# Substitutions in a minibinder directed at the toxin YafO

The target was the toxin YafO from Salmonella enterica I.

Target sequence: MIRVCFAPEKTSINDVEKTYAIMLARYLSNERAISGYIGCWGGFERQTINANHIHKLHIKTPEETPWGKNIKQSDRKSDSFLIYASHYMFRNYYLFIGILHPDAHKRINQLLPGIISFSENNFQNRNERELRDLLCIS

Starting binder sequence: MEFDEILAKAEEVAEEYLAIIKSKNPDGDYDREDVELYLLLKVSYVLGKDFVSSEYRDEFKEVVDEVIDRN

Predicted starting complex, target first:
Amino acid sequence: MIRVCFAPEKTSINDVEKTYAIMLARYLSNERAISGYIGCWGGFERQTINANHIHKLHIKTPEETPWGKNIKQSDRKSDSFLIYASHYMFRNYYLFIGILHPDAHKRINQLLPGIISFSENNFQNRNERELRDLLCIS
Amino acid sequence: MEFDEILAKAEEVAEEYLAIIKSKNPDGDYDREDVELYLLLKVSYVLGKDFVSSEYRDEFKEVVDEVIDRN
Repeated sequence: MIRVCFAPEKTSINDVEKTYAIMLARYLSNERAISGYIGCWGGFERQTINANHIHKLHIKTPEETPWGKNIKQSDRKSDSFLIYASHYMFRNYYLFIGILHPDAHKRINQLLPGIISFSENNFQNRNERELRDLLCIS
Repeated sequence: MEFDEILAKAEEVAEEYLAIIKSKNPDGDYDREDVELYLLLKVSYVLGKDFVSSEYRDEFKEVVDEVIDRN
């Protein structure tokens, strides 16, 4: 079962975060049609090997109209990203990092070292018992 | 504002934005769940309230679903 988790300091989730975490969990489970708010996938391994478990999805924001079903995922491009991490060992665990909006393409490279550190310090260094202690959506 | 008035306003907002999404993408093929979520997010945004995870989510979902079904 796919688990989308939040960092340890996260004690509550607002409606926007919960909505996008649920859509991310559905995308990662691959058991349902992709949400119209979820678009093109990308990684960051070209920039540094330490980013090989950091991922982005192009997204539509709450203020925008979702993509129609006739637009394939690879064509769903935007300047807003949902950023998440996969766990290096426990493959059913993912970390919801955040939404980058606006100007995601201009801003992501400067933020990436901090995103990597955030993932390492709050998620990758956890064993499975410690991962189960995180606030998660499935 | 009283809860019944809030639901009536939510209905009005949902009808407006349903018409907008249909007019912008007349050939668009949307999953019902995406349209439902779009309308809930617009209602939440316009009314300045967090309905998606609230205890009243079911009531707002019902209003939005009725708008979708009759249009």

All structures and binding effects reported here were predicted, and none was measured.

## 1. Ile21Val + Asp29Glu + Lys42Arg

These substitutions fell in the binder's first helix, the following loop and the second helix, respectively. The starting design could not be placed reliably, so its contacts were unknown.

Tighter binding was computed for the variant, which became the incumbent. Binder Val21 grazed target Thr65, Glu29 formed a backbone-to-backbone hydrogen bond with target Lys69, and Arg42 rested against target Glu63. Their separate contributions were not resolved.

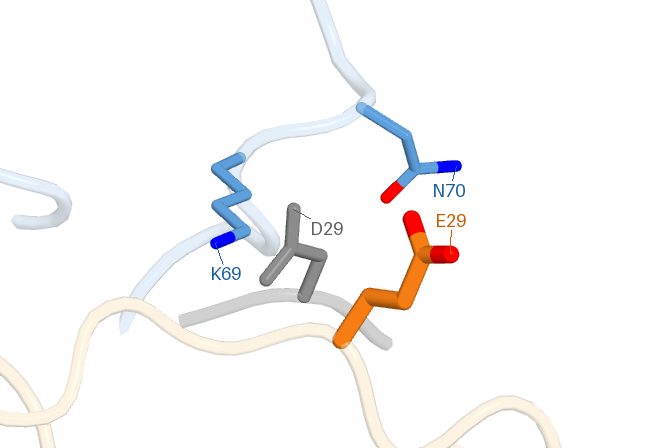
Asp29Glu near target Lys69 and Asn70, with the old side chain gray, the new one orange and target residues blue. Throughout, dashed lines are the polar contacts of just the one model drawn; the discussion ignores those that don't recur across predictions.

## 2. Val52Met

Binder Val52, in the loop after the second helix, lay against target Asp15 and Lys18 and hydrogen-bonded to Asp15 through its backbone.

After Val52Met, the predicted affinity was higher, and the substitution was retained. Methionine preserved these contacts and also reached target Thr19, suggesting that its longer, flexible side chain covered more of the target helix.

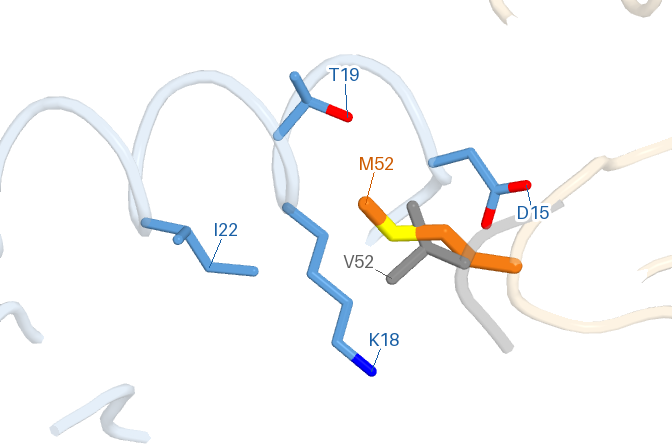
Val52Met beside target Asp15, Lys18, Thr19 and Ile22.

## 3. Ile20Arg + Tyr38Ile + Asp50Lys

Binder Ile20, in the first helix, only brushed target Thr65. Tyr38, in the second, made a backbone hydrogen bond to target Tyr37 and lay along Glu64, Thr65 and Pro66. Loop residue Asp50 adjoined the like-charged target Asp15.

The combination presumably made the binder inferior to the incumbent and was discarded. In a shifted pose, binder Arg20 bonded to the backbone of target Glu63, Ile38 met target Met23, Tyr37 and Pro62, and Lys50 found no stable partner. Binder Glu29 and Tyr30 lost contacts with the target's Pro66–Lys69 loop, which may have outweighed any gain.

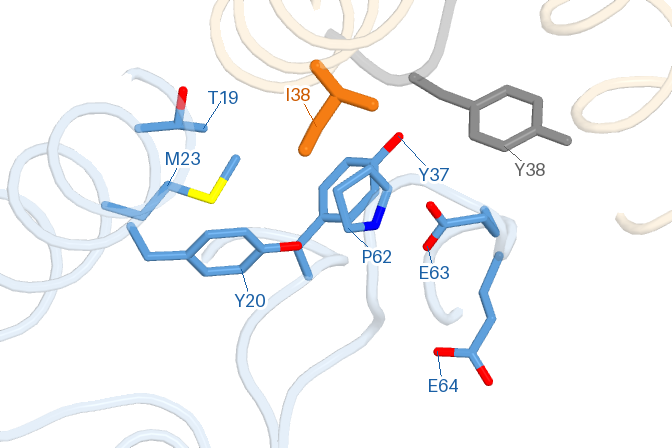
Tyr38Ile among target residues including Met23, Tyr37 and Pro62.

## 4. Ile20Arg + Lys24Asp + Phe51Leu

In the binder's first helix, Ile20 skirted target Thr65 and Lys24 leaned on it. Loop residue Phe51 contacted target Asp15 and bonded to it through the backbone.

The variant was expected to bind far more avidly than the incumbent, and replaced it. Binder Arg20 hydrogen-bonded to the backbone of target Glu63 and Asp24 to Thr65, while Leu51 kept its backbone bond. The pose shifted, letting binder Tyr17 bond to target Tyr37 and the Glu64 backbone. This polar network plausibly explained the gain, although no substitution was isolated.

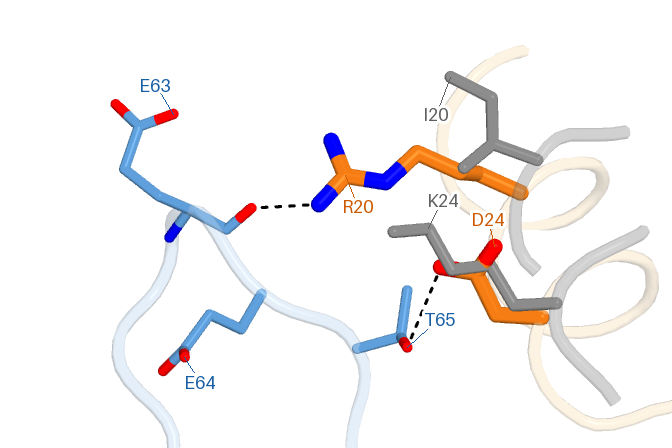
Ile20Arg + Lys24Asp facing target Glu63, Glu64 and Thr65.

## 5. Tyr38Ile

Binder Tyr38 now lay against target Tyr37 and Pro66 and hydrogen-bonded to the Gly36 backbone.

Much weaker binding was computed for Tyr38Ile, and tyrosine stayed. Isoleucine touched target Met23, Tyr37 and Pro62 but not Pro66, and binder Tyr30 lost its bond to the Pro66 backbone. A short, branched side chain apparently could not span Tyr37 and Pro66 as the ring had.

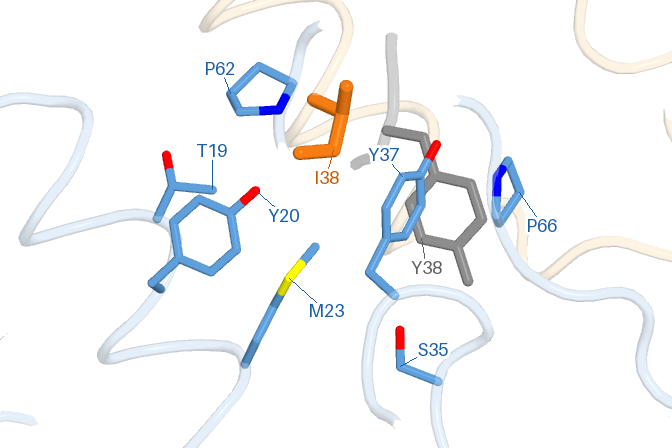
Tyr38Ile with target Met23, Tyr37, Pro62 and Pro66.

## 6. Arg42Asn

Binder Arg42, in the second helix, hydrogen-bonded to the backbone of target Pro62.

After Arg42Asn, the predicted affinity was far lower, so arginine was kept. Asparagine also bonded to that backbone, but binder Tyr17 lost its hold on target Tyr37 and Glu64. Arginine's length may have allowed both sets of contacts at once, and its charge probably suited this acidic loop.

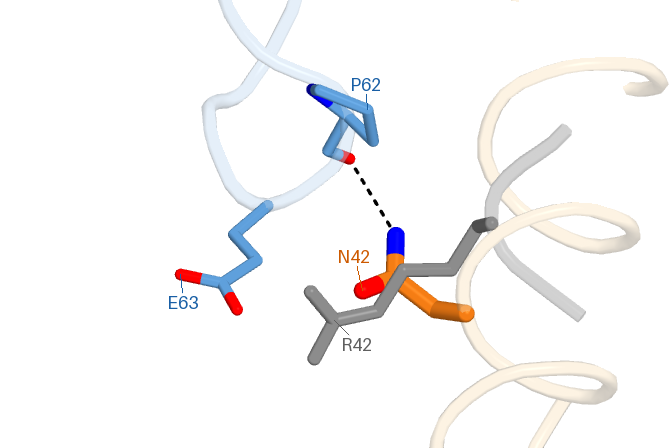
Arg42Asn next to target Pro62 and Glu63.

## 7. Asp27Ile + Tyr30His + Arg42Lys

In the binder's interhelical loop, Asp27 glanced off target Asn70, while Tyr30 covered Pro66, Trp67 and Gly68 and bonded to the Pro66 backbone. Binder Arg42 held the backbone of target Pro62.

These substitutions presumably left the binder far inferior to the incumbent and were dropped. No reliable binding mode emerged. Histidine's smaller ring or lysine's more limited hydrogen bonding could have contributed, but neither was tested alone.

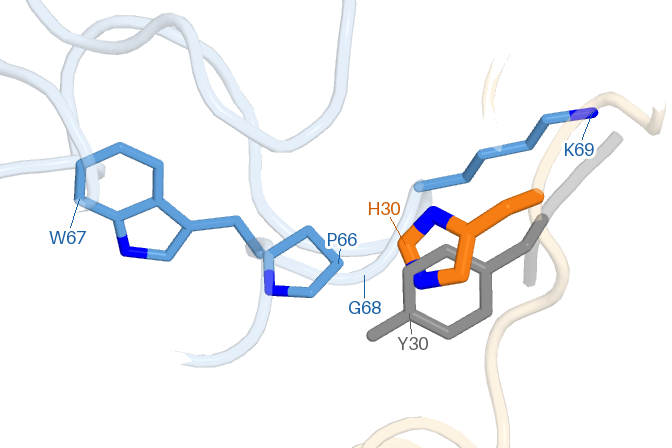
Tyr30His beside target Pro66, Trp67, Gly68 and Lys69.

## 8. Tyr38Ile + Leu41Ala + Asp50Pro

Binder Tyr38 engaged target Gly36, Tyr37 and Pro66. Leu41, a helical turn away, pressed on target Val16, Thr19, Tyr20, Tyr37 and Pro62. Binder Asp50 touched target Asn14 and Asp15 and bonded to the latter's backbone.

The variant was expected to bind less avidly than the incumbent, which remained. Binder Ile38 again missed target Pro66, Ala41 reached only Val16 and Thr19, and Pro50, whose side chain cannot hydrogen-bond, scarcely met Asp15. The predicted deficit was milder than for Tyr38Ile alone, hinting at partial compensation.

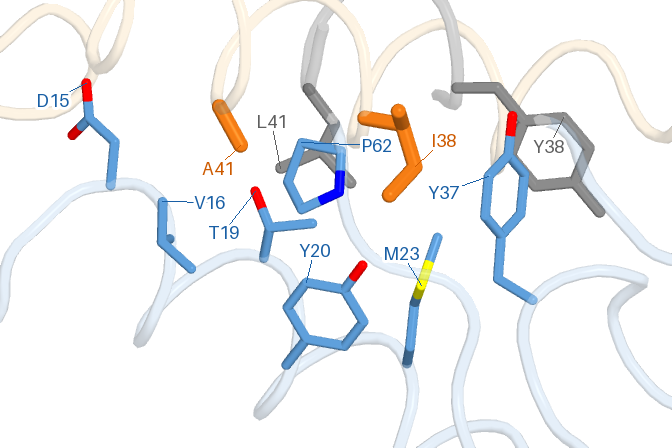
Tyr38Ile + Leu41Ala near target Val16, Thr19, Tyr20, Met23 and Tyr37.

## 9. Asp50His

Binder Asp50 touched target Asn14 and bonded to the Asp15 backbone, with the two aspartates' negative charges close together.

Weaker binding was computed for Asp50His, which was not adopted. Histidine made no lasting target contact, and binder Leu51 and Met52 lost their backbone bonds to Asp15. Aspartate's role in seating this loop evidently outweighed any repulsion.

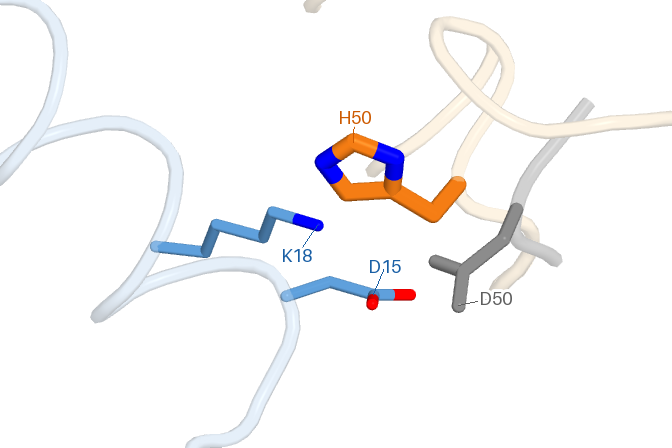
Asp50His near target Asp15 and Lys18, with the old binder superimposed on the new pose.

## 10. Asp34Arg

Binder Asp34, early in the second helix, formed salt bridges with target Arg26 and Arg32.

After Asp34Arg, the predicted affinity was much lower, and aspartate was retained. The variant could not be positioned with confidence. Placing a positive charge beside these arginines most likely turned attraction into repulsion.

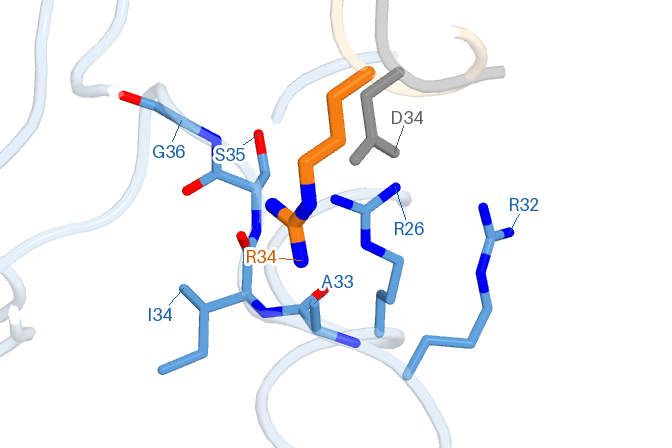
Asp34Arg near target Arg26 and Arg32, with the variant overlaid on the earlier design's pose.

## 11. Leu41Ala

Binder Leu41 sat among target Val16, Thr19, Tyr20, Tyr37 and Pro62.

Leu41Ala presumably made the binder superior to the incumbent and was carried forward. Alanine touched only target Thr19. Binder Asp34 exchanged its Arg26 salt bridge for hydrogen bonds to target Ser35 and the Gly36 backbone, while binder Tyr38 lost its Gly36 bond. The contacts offered no clear explanation, though a smaller side chain may have let the helix settle more comfortably.

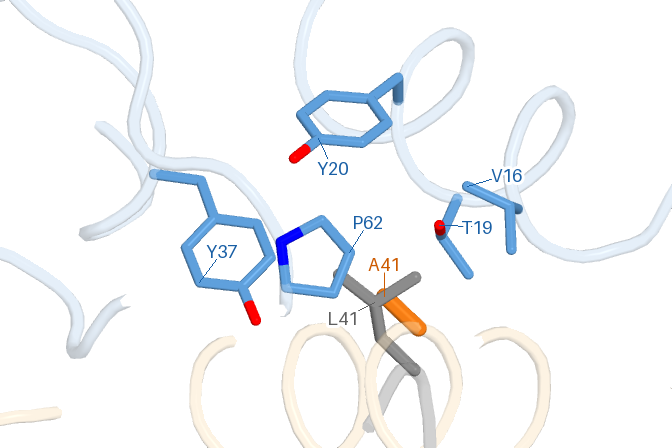
Leu41Ala amid target Val16, Thr19, Tyr20, Tyr37 and Pro62.

## 12. Tyr38Ile

With alanine at position 41, binder Tyr38 still lay against target Tyr37 and Pro66.

The Tyr38Ile variant was expected to bind far less avidly than the incumbent and was rejected. Isoleucine met target Tyr20, Met23 and Tyr37, while binder Asn25, Glu29 and Tyr30 lost hydrogen bonds along the target's Thr65–Lys69 loop. The ring's contact with Pro66 again appeared to support these neighboring interactions.

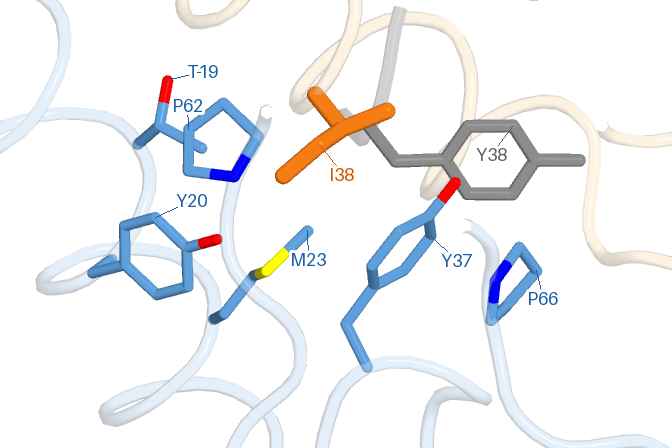
Tyr38Ile with target Tyr20, Met23, Tyr37 and Pro66.

## 13. Tyr17His + Arg20Met + Ser53Phe

In the binder's first helix, Tyr17 bonded to target Tyr37 and the Glu64 backbone, and Arg20 to the Glu63 backbone; both touched Thr65. Binder loop residue Ser53 bonded to target Asp15.

Much weaker binding was computed for this combination, so the incumbent stood. No dependable pose was found. Each substitution shortened or removed a hydrogen-bonding side chain, which plausibly loosened both ends of the interface.

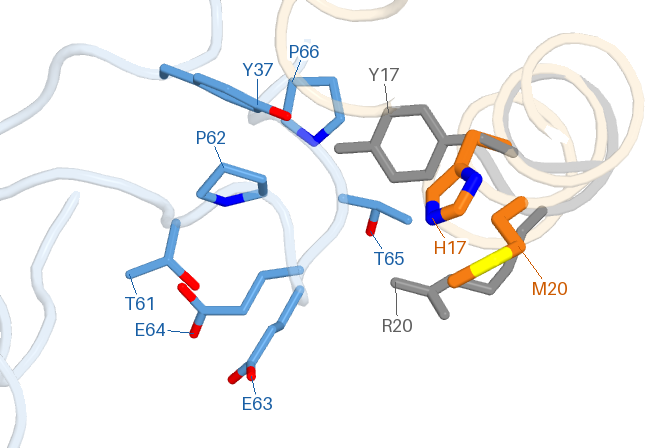
Tyr17His + Arg20Met near target Tyr37, Glu63, Glu64 and Thr65, with the variant overlaid on the earlier design's pose.

## 14. Tyr30Leu + Tyr45Gln + Asp50Lys

Binder Tyr30 covered target Pro66 through Gly68. Tyr45, in the second helix, rested on target Pro62 and Glu63 and bonded to the latter. Binder Asp50 engaged target Asn14 and Asp15.

After these substitutions, the predicted affinity was far lower, and none was kept. Binder Leu30 had no persistent partner, Gln45 retained only the Glu63 bond, and Lys50 bonded to the backbone of target Ile13 instead of pairing with Asp15. Lost aromatic packing was a likely contributor.

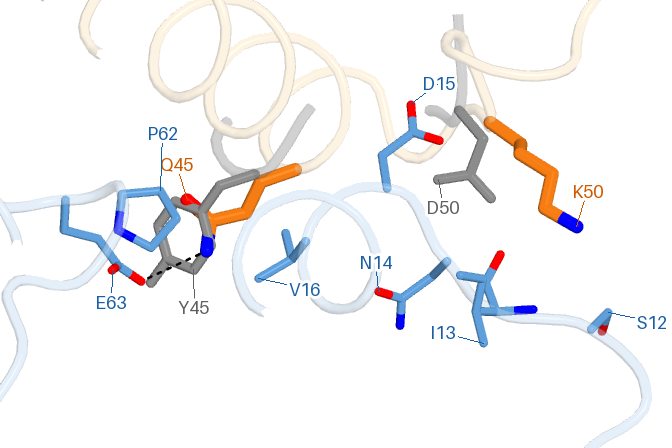
Tyr45Gln + Asp50Lys near target Ile13, Asp15, Pro62 and Glu63.

## 15. Asp34Met + Asp50Asn + Ser53Asn

Binder Asp34 hydrogen-bonded to target Ser35 and the Gly36 backbone, while Asp50 and Ser53 both bonded to target Asp15.

The variant was presumably far inferior to the incumbent as a binder and was set aside. Both asparagines preserved bonds to Asp15, whereas Met34 merely lay against target Arg26, Ile34 and Ser35. Binder Glu33 also lost its salt bridge to target Arg32. Losing polar contacts at this basic patch seemed the likeliest cause, although Asp34Met was not isolated.

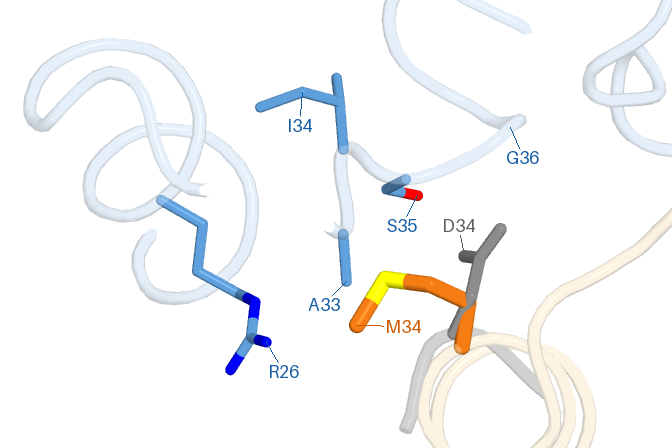
Asp34Met beside target Arg26, Ile34, Ser35 and Gly36.

## 16. Tyr30Gly + Leu37Ala + Ser53Thr

Binder Tyr30 lay across target Pro66, Trp67 and Gly68. Leu37, in the second helix, contacted target Ile22 and Met23, and Ser53 bonded to target Asp15.

This variant was expected to bind much less avidly than the incumbent and was not pursued. Its position on the target was uncertain. Threonine conserved a hydroxyl, so the lost nonpolar surface at binder positions 30 and 37 was the more plausible explanation.

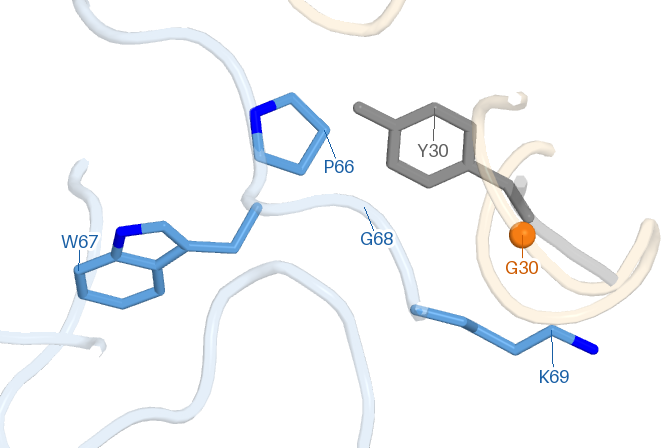
Tyr30Gly near target Pro66, Trp67 and Gly68, with the variant overlaid on the earlier design's pose.

## 17. Tyr45Gln

Binder Tyr45 rested on target Pro62 and Glu63 and hydrogen-bonded to Glu63.

Weaker binding was computed for Tyr45Gln, leaving the incumbent in place. Glutamine kept the Glu63 interactions but lost Pro62, and binder Asn25, Glu29 and Tyr30 lost bonds farther along that target loop. The ring probably supplied packing that a hydrogen bond could not replace.

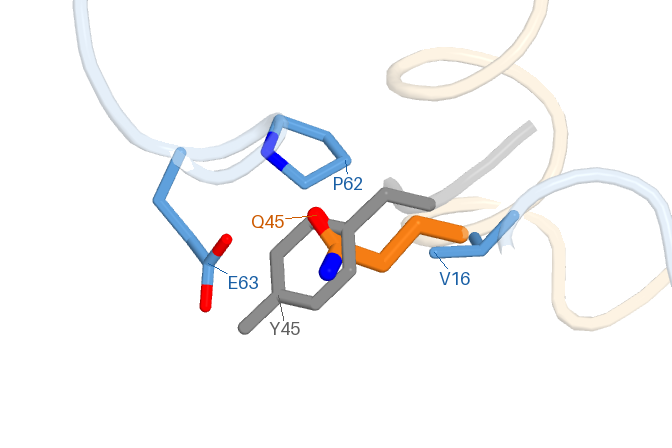
Tyr45Gln near target Val16, Pro62 and Glu63.

## The final design and the preferences of YafO

Variant 11 was the best overall, with a confidently modelled interface and far stronger predicted binding than the starting design. It carried Ile20Arg + Ile21Val + Lys24Asp + Asp29Glu + Leu41Ala + Lys42Arg + Phe51Leu + Val52Met.

Final binder sequence: MEFDEILAKAEEVAEEYLARVKSDNPDGEYDREDVELYLLARVSYVLGKDLMSSEYRDEFKEVVDEVIDRN

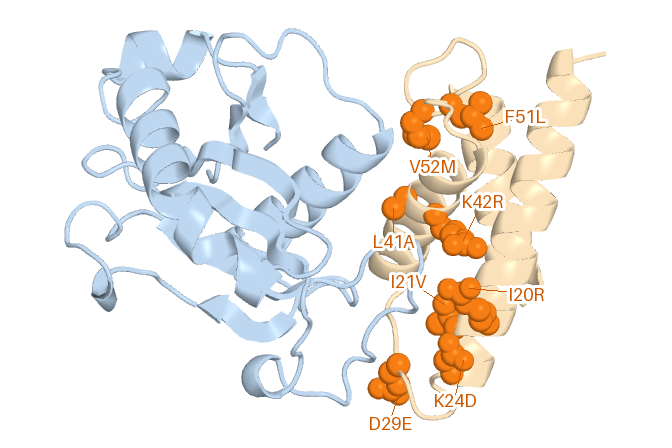
The final complex, with the target pale blue, the binder pale orange and side chains differing from the start as orange spheres.

The predictions favored a binder that gripped the target's Pro62–Lys69 loop with aromatic rings and hydrogen bonds, many to its backbone. Single substitutions supported Tyr38, Arg42 and Tyr45 on the binder; the case for Tyr17, Arg20, Asp24 and Tyr30 rested on combined changes. Near target Arg26 and Arg32, the modelled interface used the acidic binder residues Asp31, Glu33 and Asp34.

Along the target helix from Asp15 to Met23, the predictions favored a small side chain at binder position 41 and a long nonpolar one at 52, with Leu37 covering target Ile22 and Met23. Binder residues 50 to 53 anchored target Asp15 through hydrogen bonds. The changes to avoid, by these predictions, were replacing the interface tyrosines with smaller residues, shortening Arg42, placing a positive charge at position 34, and exchanging Asp50 merely to remove an apparent charge clash.